# An antibody Fv against an anti-sigma factor antagonist

Target, an anti-sigma factor antagonist from Pseudomonadota: MSIELEAFPRDGMTVVVVKGEIDGSSAPKLQEKILPLLQNDSALVLDLGAVSYMSSAGLRMLLLLYRHAASHNGRVAIAGLAESIRDTMEITGFLKFFTVANSVDEALQTLKKG

Starting Fv: VH: QVQLQESGPGLVKPSETLSLTCTVSGFSVTSYELHWVRQAPGKGLEWLGVIYERGETDYNTPFTSRLTISVDTSKNQFSLKLSSVTAADTAVYYCAREKNGYFDHWGQGTLVTVSS VL: EIVLTQSPDFQSVTPKEKVTITCRASQSVFLLLHWYQQKPDQSPKLLIKHISTLASGIPSRFSGSGSGTDFTLTINSLEAEDAATYYCQQSLILPLTFGQGTKLEIK

Modelled complex:
């Protein structure tokens, strides 16, 4: 299953919409496209509402995106996680590293405050 | 019950290709990330590479030119080929299943000796 | 590449004593640090996942702690069957890496 990614500006931030499955074949491609959007002092909402599956490669990608953002005074919020993916991130302790929201609108509001 | 079992020749001549198969049961090779790890006699554990659910691979840097990991979904197996072997490739080879970053199940391991 | 350095390399211990093994990562691995036990002539066995969560069937005398770069495996009351080599492993960055191992022997 191919992975699709669209990025667009909204409210002075960047929203990245991902559709499909995030695994070892797609995660490097997504990372390559997303990392340049995490410039100094930037804010990004990663909309995963159309992501049906995420392997350990996807989870590693999210942590590396977080680390990149932190080192560049950037911010990343995640919106729309499927329940199974959210449960996996909670069990592993990953959720505490991210701003997580139910929707893109909620994520944008949260990032405006910080 | 989840099981992994390595099989293949225990002796390989230098410059030839080491070929191993991991037969799995209790799960599908297409549902997990599957790894090869080796351990030279008396030494620690060395990660070789991974095959993902969709068939893509990543290999440890020293092995990128010599290592191939592949899957046979019809037999529920995945395999390792390491070309141009030397005595330094003598080790116990393990297949292992990854779950959320850790290896929850390992095969028994098979010793491969590279010798003339 | 993330280097994991364990301490000590070897320890001779008395049954019922508390044993502490450390693992230090060359850079933060977040919660992606796991521990394995390997007895002679056996494959590694998952002991602790994600720093502190015991794997299924592992006795409660084993525990893990730490954060970021510094991690600890503790055996609160050593039993003779715990004689083994212990490895930490990180799963944040490929290549996946293991510590060099800590061998425990019973006096």

## The site

VH faces target loops carrying Glu21, Gly24, Ser25 and Tyr53, and reaches Ser56 and Thr92 on the neighbouring helices. VL covers a helical, largely hydrophobic patch of Leu63, Leu64, Tyr66, Phe94 and Phe97, flanked by Arg60 and Arg67.

Binder residues carry a VH or VL label, and unlabelled residues are the target's. Numbering runs sequentially along each chain and follows no antibody scheme. Each step mutates the baseline, the best design up to that point. All structures and binding outcomes here are predicted, not measured.

## The VH loops and the hydrophobic patch

Step 1 combines VH E53D, VH R54P and VL S91R. In the starting design, VH Glu53 hydrogen-bonds to and lies against Tyr53, VH Arg54 forms a salt bridge with Glu21, and VL Ser91 grazes Arg60. The trio is expected to weaken binding greatly. No reliable complex emerges, though a lost salt bridge and a new positive charge near Arg60 are plausible causes.

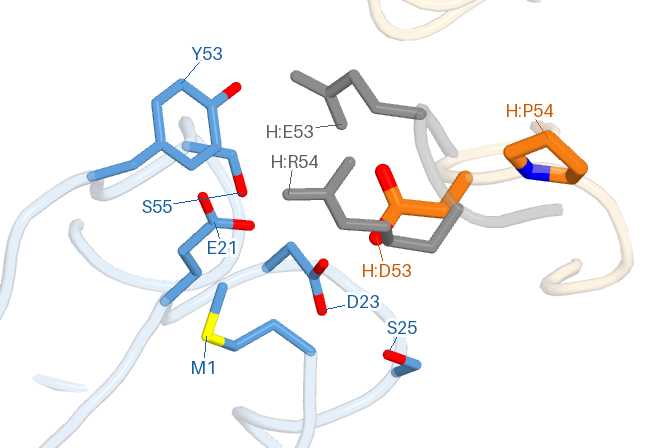
VH R54P and E53D laid onto the baseline pose near Glu21, Asp23 and Tyr53, with old side chains gray, new ones orange and target residues blue. Throughout, dashed lines are the polar contacts of just the one model drawn; the text goes by what most predictions agree on, which may be fewer bonds.

Step 2 makes VH N100Y, replacing an asparagine that touches only Thr92. In terms of predicted binding, it is an improvement over the baseline, and it is carried forward. The tyrosine reaches Leu59 and Thr88 as well as Thr92. The extra buried surface probably outweighs the loss of a hydrogen bond from VH Glu33 to the Ser56 backbone.

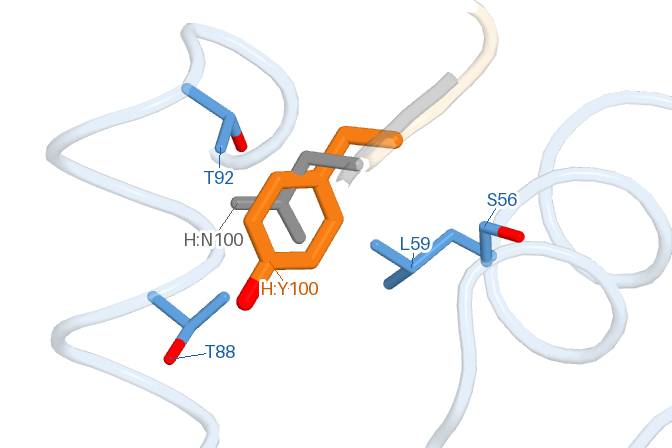
VH N100Y with target Leu59, Thr88 and Thr92.

Step 3 pairs VH Y52F with VL L92R, where the tyrosine rests on Gly24 and the leucine on Leu63 and Leu64. The Fv is now predicted to bind far less readily. Its placement is uncertain, but forcing a charge against two leucines seems a likelier cause than removing a hydroxyl.

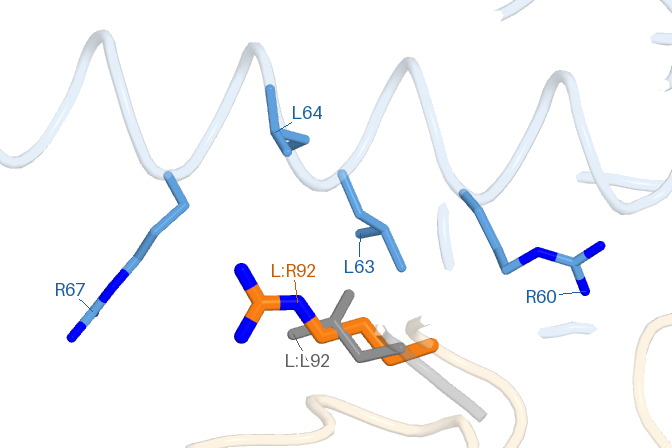
VL L92R with target Arg60, Leu63, Leu64 and Arg67.

Step 4 makes VL L32N, H50Q and L92F. VL Leu32 contacts Arg60, Leu63 and Phe94, VL His50 meets Thr92, and VL Leu92 covers Leu63 and Leu64. Given these mutations, predicted binding drops sharply, leaving no dependable pose. A polar amide and a bulky ring may both fit poorly where leucines lie on the patch.

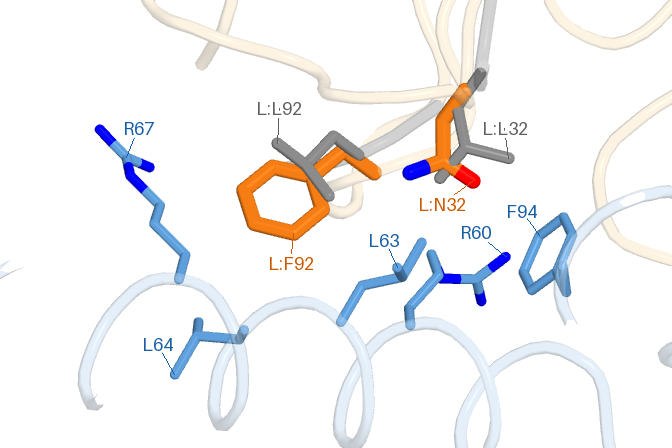
VL L92F and L32N with target Leu63, Leu64 and Phe94.

## Around Arg67 and Tyr53

Step 5 brings VH E33D, VL F30V and VL I93E. VH Glu33 hydrogen-bonds to Ser56, VL Phe30 lies against Leu63, Tyr66, Arg67 and Phe97, and VL Ile93 only brushes Leu64 and Arg67. The prediction for this set is strongly favorable, and it becomes the baseline.

VL Glu93 forms a salt bridge with Arg67, which also gains a hydrogen bond to the VL Ser28 backbone. VL Val30 keeps Tyr66 and Phe97, while VH Asp33 hardly reaches Ser56. Elsewhere, VH Arg54 picks up Tyr53 and VL His50 leaves Thr92. Better pairing of Arg67 is a likely contributor, although no mutation is tested alone.

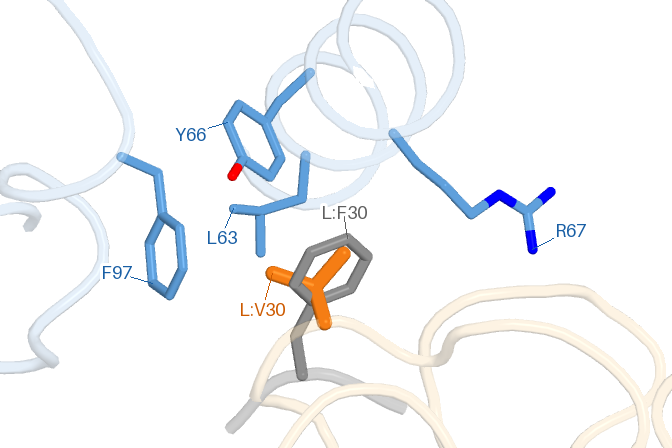
VL F30V with target Leu63, Tyr66, Arg67 and Phe97.

Step 6 makes VH E53D alone, shortening the acid that hydrogen-bonds to Tyr53. This is expected to leave binding about as it is, and the baseline keeps glutamate. Aspartate makes the same bond, which probably explains the tie.

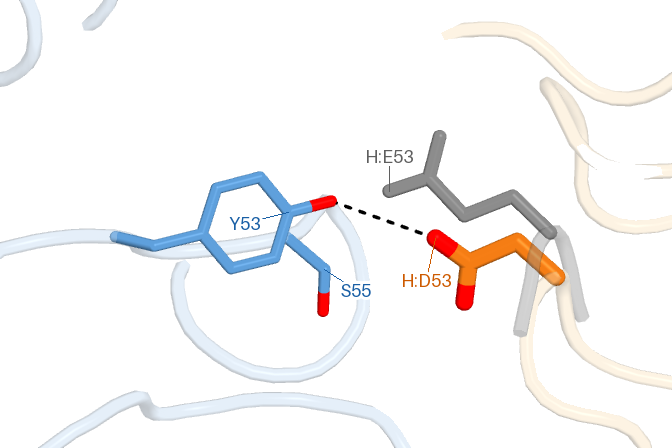
VH E53D with target Tyr53 and Ser55.

Step 7 combines VH E53L, VL S91D and VL E93Y. The old residues provide, respectively, the Tyr53 hydrogen bond, a faint touch on Arg60 and the Arg67 salt bridge. In modelled binding, this is a large setback from the baseline. VH Leu53 leans on Tyr53, the VL Asp91 backbone bonds to Arg60, and VL Tyr93 meets Leu64 and hydrogen-bonds to Arg67. Hydrogen bonds also appear at Ser25 and Ser56, while VL Leu94 leaves Arg60. The new contacts apparently cannot replace what the two glutamates supply.

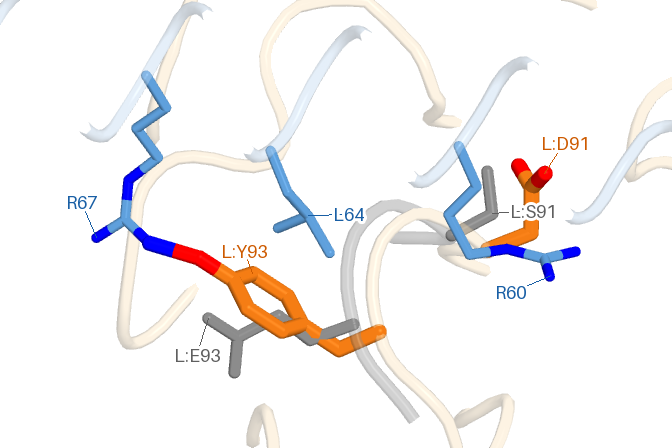
VL E93Y and S91D with target Arg60, Leu64 and Arg67.

## The Gly24 loop and the Ser56 helix

Step 8 pairs VH E56S with VL V30N. The glutamate touches Ser25, and the valine sits against Tyr66 and Phe97. With both replaced, the Fv is predicted to bind much less readily. There is no trustworthy pose to inspect, but a polar amide may be a poor partner for two aromatic rings.

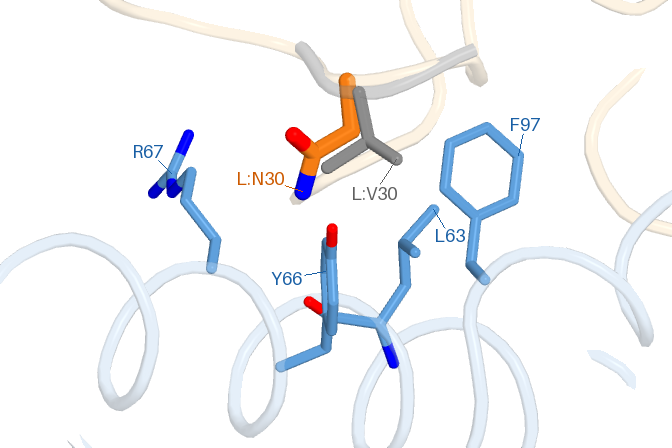
VL V30N with target Tyr66 and Phe97.

Step 9 makes VH Y52T and E56H, at residues touching Gly24 and Ser25 respectively. Given this pair, computed binding rises, and both join the baseline. VH Thr52 has no lasting target contact, but VH His56 covers Gly24 and Ser25 and hydrogen-bonds to the Gly24 backbone. VH Arg54 gains contact with Asp23, and VL His50 regains Thr92. The histidine may take over the tyrosine's role while removing a negative charge near Asp23, though the two mutations are not separated.

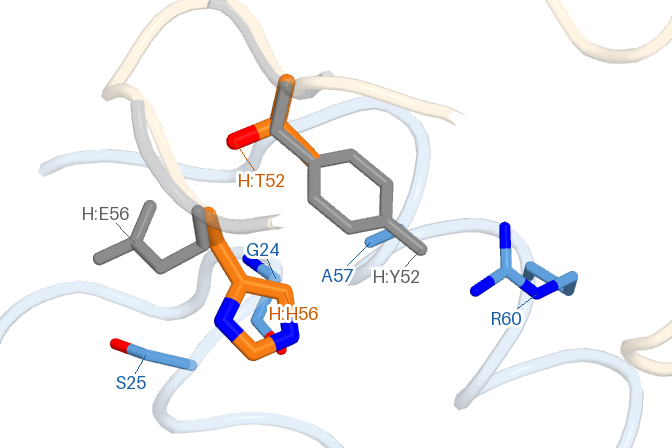
VH E56H and Y52T with target Gly24 and Ser25.

Step 10 combines VH H56Q, VH G101Y and VL S28Y. The histidine holds Gly24 and Ser25, the glycine just reaches Ser56, and the serine lies against Arg67 and bonds to it through its backbone. The predicted effect is unfavorable.

VH Gln56 bonds to Asp23 and the Gly24 backbone, and VL Tyr28 adds Tyr66. VH Tyr101 bonds to the Ser56 backbone and spreads over Leu59, Arg60, Thr92 and Phe94. However, VH Arg54 loses a salt bridge to Asp23, and VH Glu98 its hydrogen bond to Ser56. Those polar links may be worth more than the added packing.

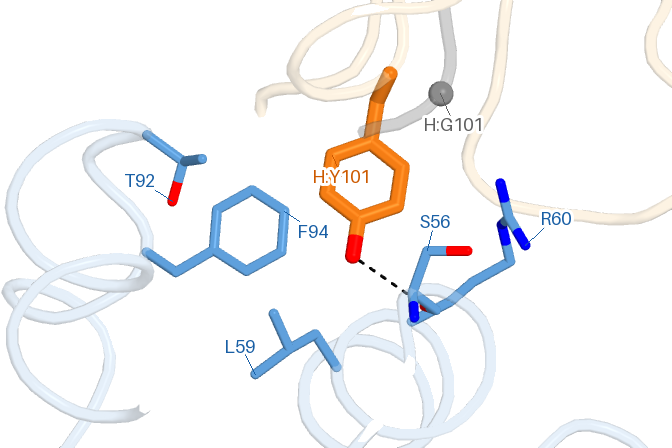
VH G101Y with target Ser56, Leu59, Arg60, Thr92 and Phe94.

Step 11 makes VH D33L, where the aspartate only skims Ser56. The mutation is expected to weaken binding severely. Leucine settles against Ser56, so the contacts do not explain the loss. Both acids serve in baselines, which suggests that this spot near Arg60 prefers a polar or negative group.

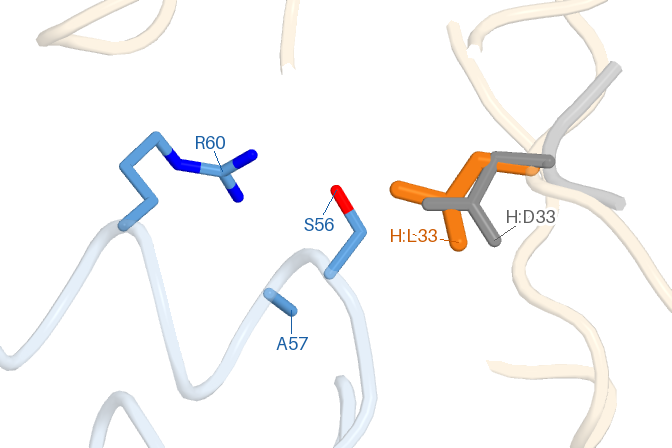
VH D33L with target Ser56, Ala57 and Arg60.

Step 12 brings VH H56Y, VL S28T and VL L31H. VH His56 holds the Gly24 loop, VL Ser28 meets Arg67, and VL Leu31 lies across Leu63, Gly93, Phe94 and Phe97. In predicted binding, the set falls behind the baseline. VH Tyr56 keeps only Ser25, while VL Thr28 preserves the Arg67 contacts. VL His31 gives up Leu63 and bonds to the Thr92 backbone. Losing the Gly24 bond and some hydrophobic cover could account for the decline.

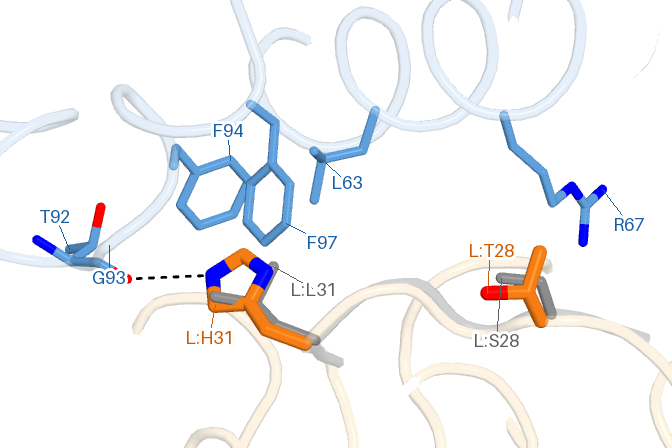
VL L31H and S28T with target Arg67, Thr92, Phe94 and Phe97.

## Tyr53, Asp23 and the helical face

Step 13 applies VH E53D to the current baseline, where the glutamate still bonds to Tyr53. The Fv is now predicted to bind less readily. Aspartate keeps the bond, but the adjacent VH Arg54 no longer rests against Asp23. The same mutation is neutral in step 6, before that packing forms, so its cost probably depends on the surrounding loop.

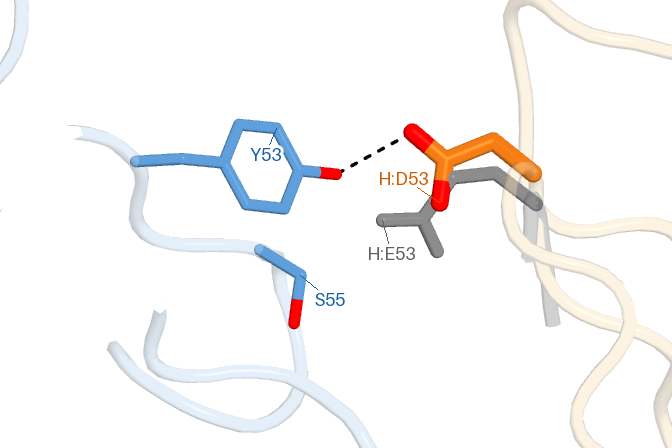
VH E53D beside target Tyr53 and Ser55.

Step 14 reverses the charge of that same Tyr53 partner with VH E53R. Given this mutation, modelled binding drops steeply. Arginine bonds to and lies against Tyr53, but VH Arg54 loses its Asp23 salt bridge and VL His50 its bond to the Thr92 backbone. Two adjacent arginines may repel each other and unsettle the loop.

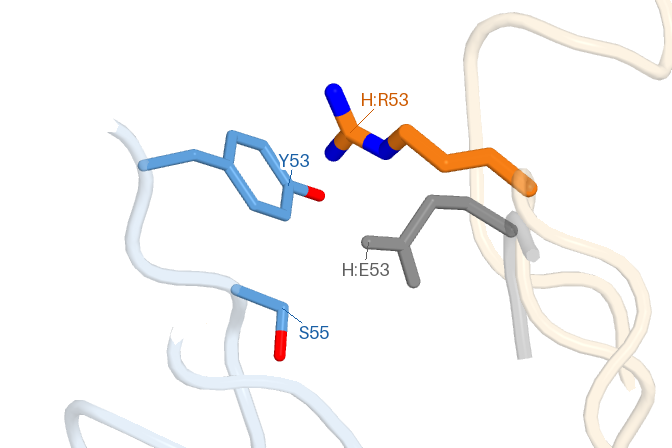
VH E53R with target Tyr53 and Ser55.

Step 15 makes VL V30W, at the valine touching Tyr66 and Phe97. The prediction is strongly unfavorable, and the Fv cannot be placed with confidence. Phenylalanine and valine both allow a complex, so tryptophan is probably too bulky.

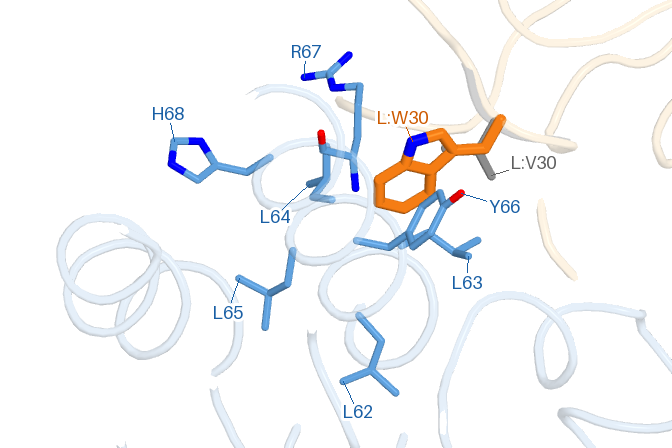
VL V30W laid onto the baseline pose near target Leu63, Tyr66 and Arg67.

Step 16 makes VH E53P and H56E, replacing the hydrogen-bond partners of Tyr53 and the Gly24 backbone. The pair is expected to weaken binding greatly. Proline loses hold of Tyr53, while VH Glu56 keeps the Gly24 bond but brings its negative charge close to Asp23. VH Glu98 also loses its bond to Ser56. Charge repulsion and the missing bonds probably both contribute.

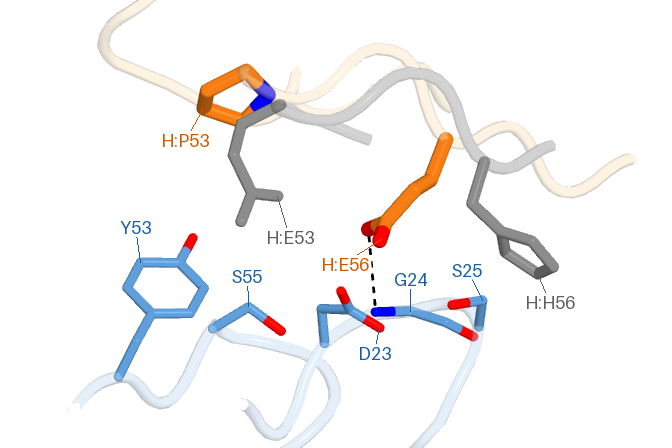
VH H56E and E53P with target Asp23, Gly24 and Tyr53.

Step 17 makes VL L31R, L32F and L92I. All three leucines touch Leu63, and between them they reach Leu64, Arg67, Gly93, Phe94 and Phe97. In terms of computed binding, this is a long way backward from the baseline. No credible pose results, but the patch may resist the added charge, the altered shapes or both.

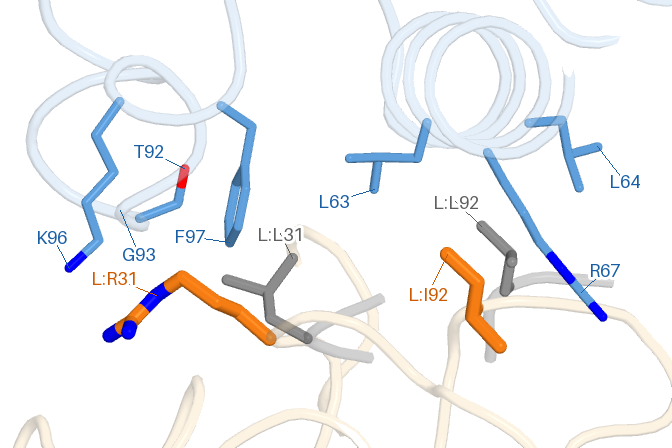
VL L31R and L92I with target Leu63, Leu64, Lys96 and Phe97.

Step 18 combines VH R54W, VH Y100F and VL L92F. The arginine bridges Glu21 and Asp23, the tyrosine covers Leu59, Thr88 and Thr92, and the leucine meets Leu63, Leu64 and Arg67. The Fv is predicted to bind far less readily. Without a settled pose the cause is unclear, though the lost salt bridges and a larger residue on the patch are candidates.

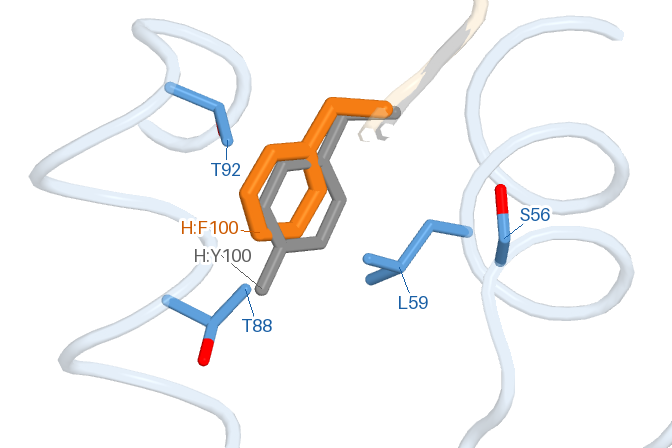
VH Y100F laid onto the baseline pose near target Leu59, Thr88 and Thr92.

## The whole interface

The best design is the baseline from step 9, carrying VH E33D, Y52T, E56H and N100Y with VL F30V and I93E. Its interface is confidently modelled, and its predicted binding is far better than that of the starting Fv.

Final Fv: VH: QVQLQESGPGLVKPSETLSLTCTVSGFSVTSYDLHWVRQAPGKGLEWLGVITERGHTDYNTPFTSRLTISVDTSKNQFSLKLSSVTAADTAVYYCAREKYGYFDHWGQGTLVTVSS VL: EIVLTQSPDFQSVTPKEKVTITCRASQSVVLLLHWYQQKPDQSPKLLIKHISTLASGIPSRFSGSGSGTDFTLTINSLEAEDAATYYCQQSLELPLTFGQGTKLEIK

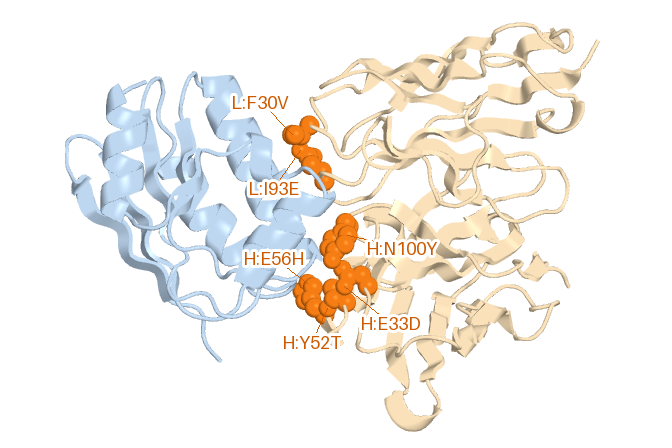
The final complex, with the target pale blue, the Fv pale orange and side chains that differ from the start as orange spheres.

The predictions favor a binder that meets the hydrophobic patch with modest aliphatic side chains: VL Leu31, VL Leu32 and VL Leu92 around Leu63, and VL Val30 against Tyr66 and Phe97. An aromatic ring suits VH 100, over Leu59, Thr88 and Thr92, where tyrosine gives the only gain traced to a single mutation.

Around that patch they favor complementary polar groups: VL Glu93 for Arg67, VH Arg54 for Glu21 and Asp23, VH Glu53 for Tyr53 and VH His56 for the Gly24 backbone. Acids at VH 33 and VH 98 suit the region near Ser56.

They disfavor tryptophan at VL 30, leucine at VH 33, and arginine or, in the final loop, aspartate at VH 53. Combined mutations also argue against polar, charged or bulkier replacements for those VL leucines, and against gaining packing at the expense of existing salt bridges and hydrogen bonds.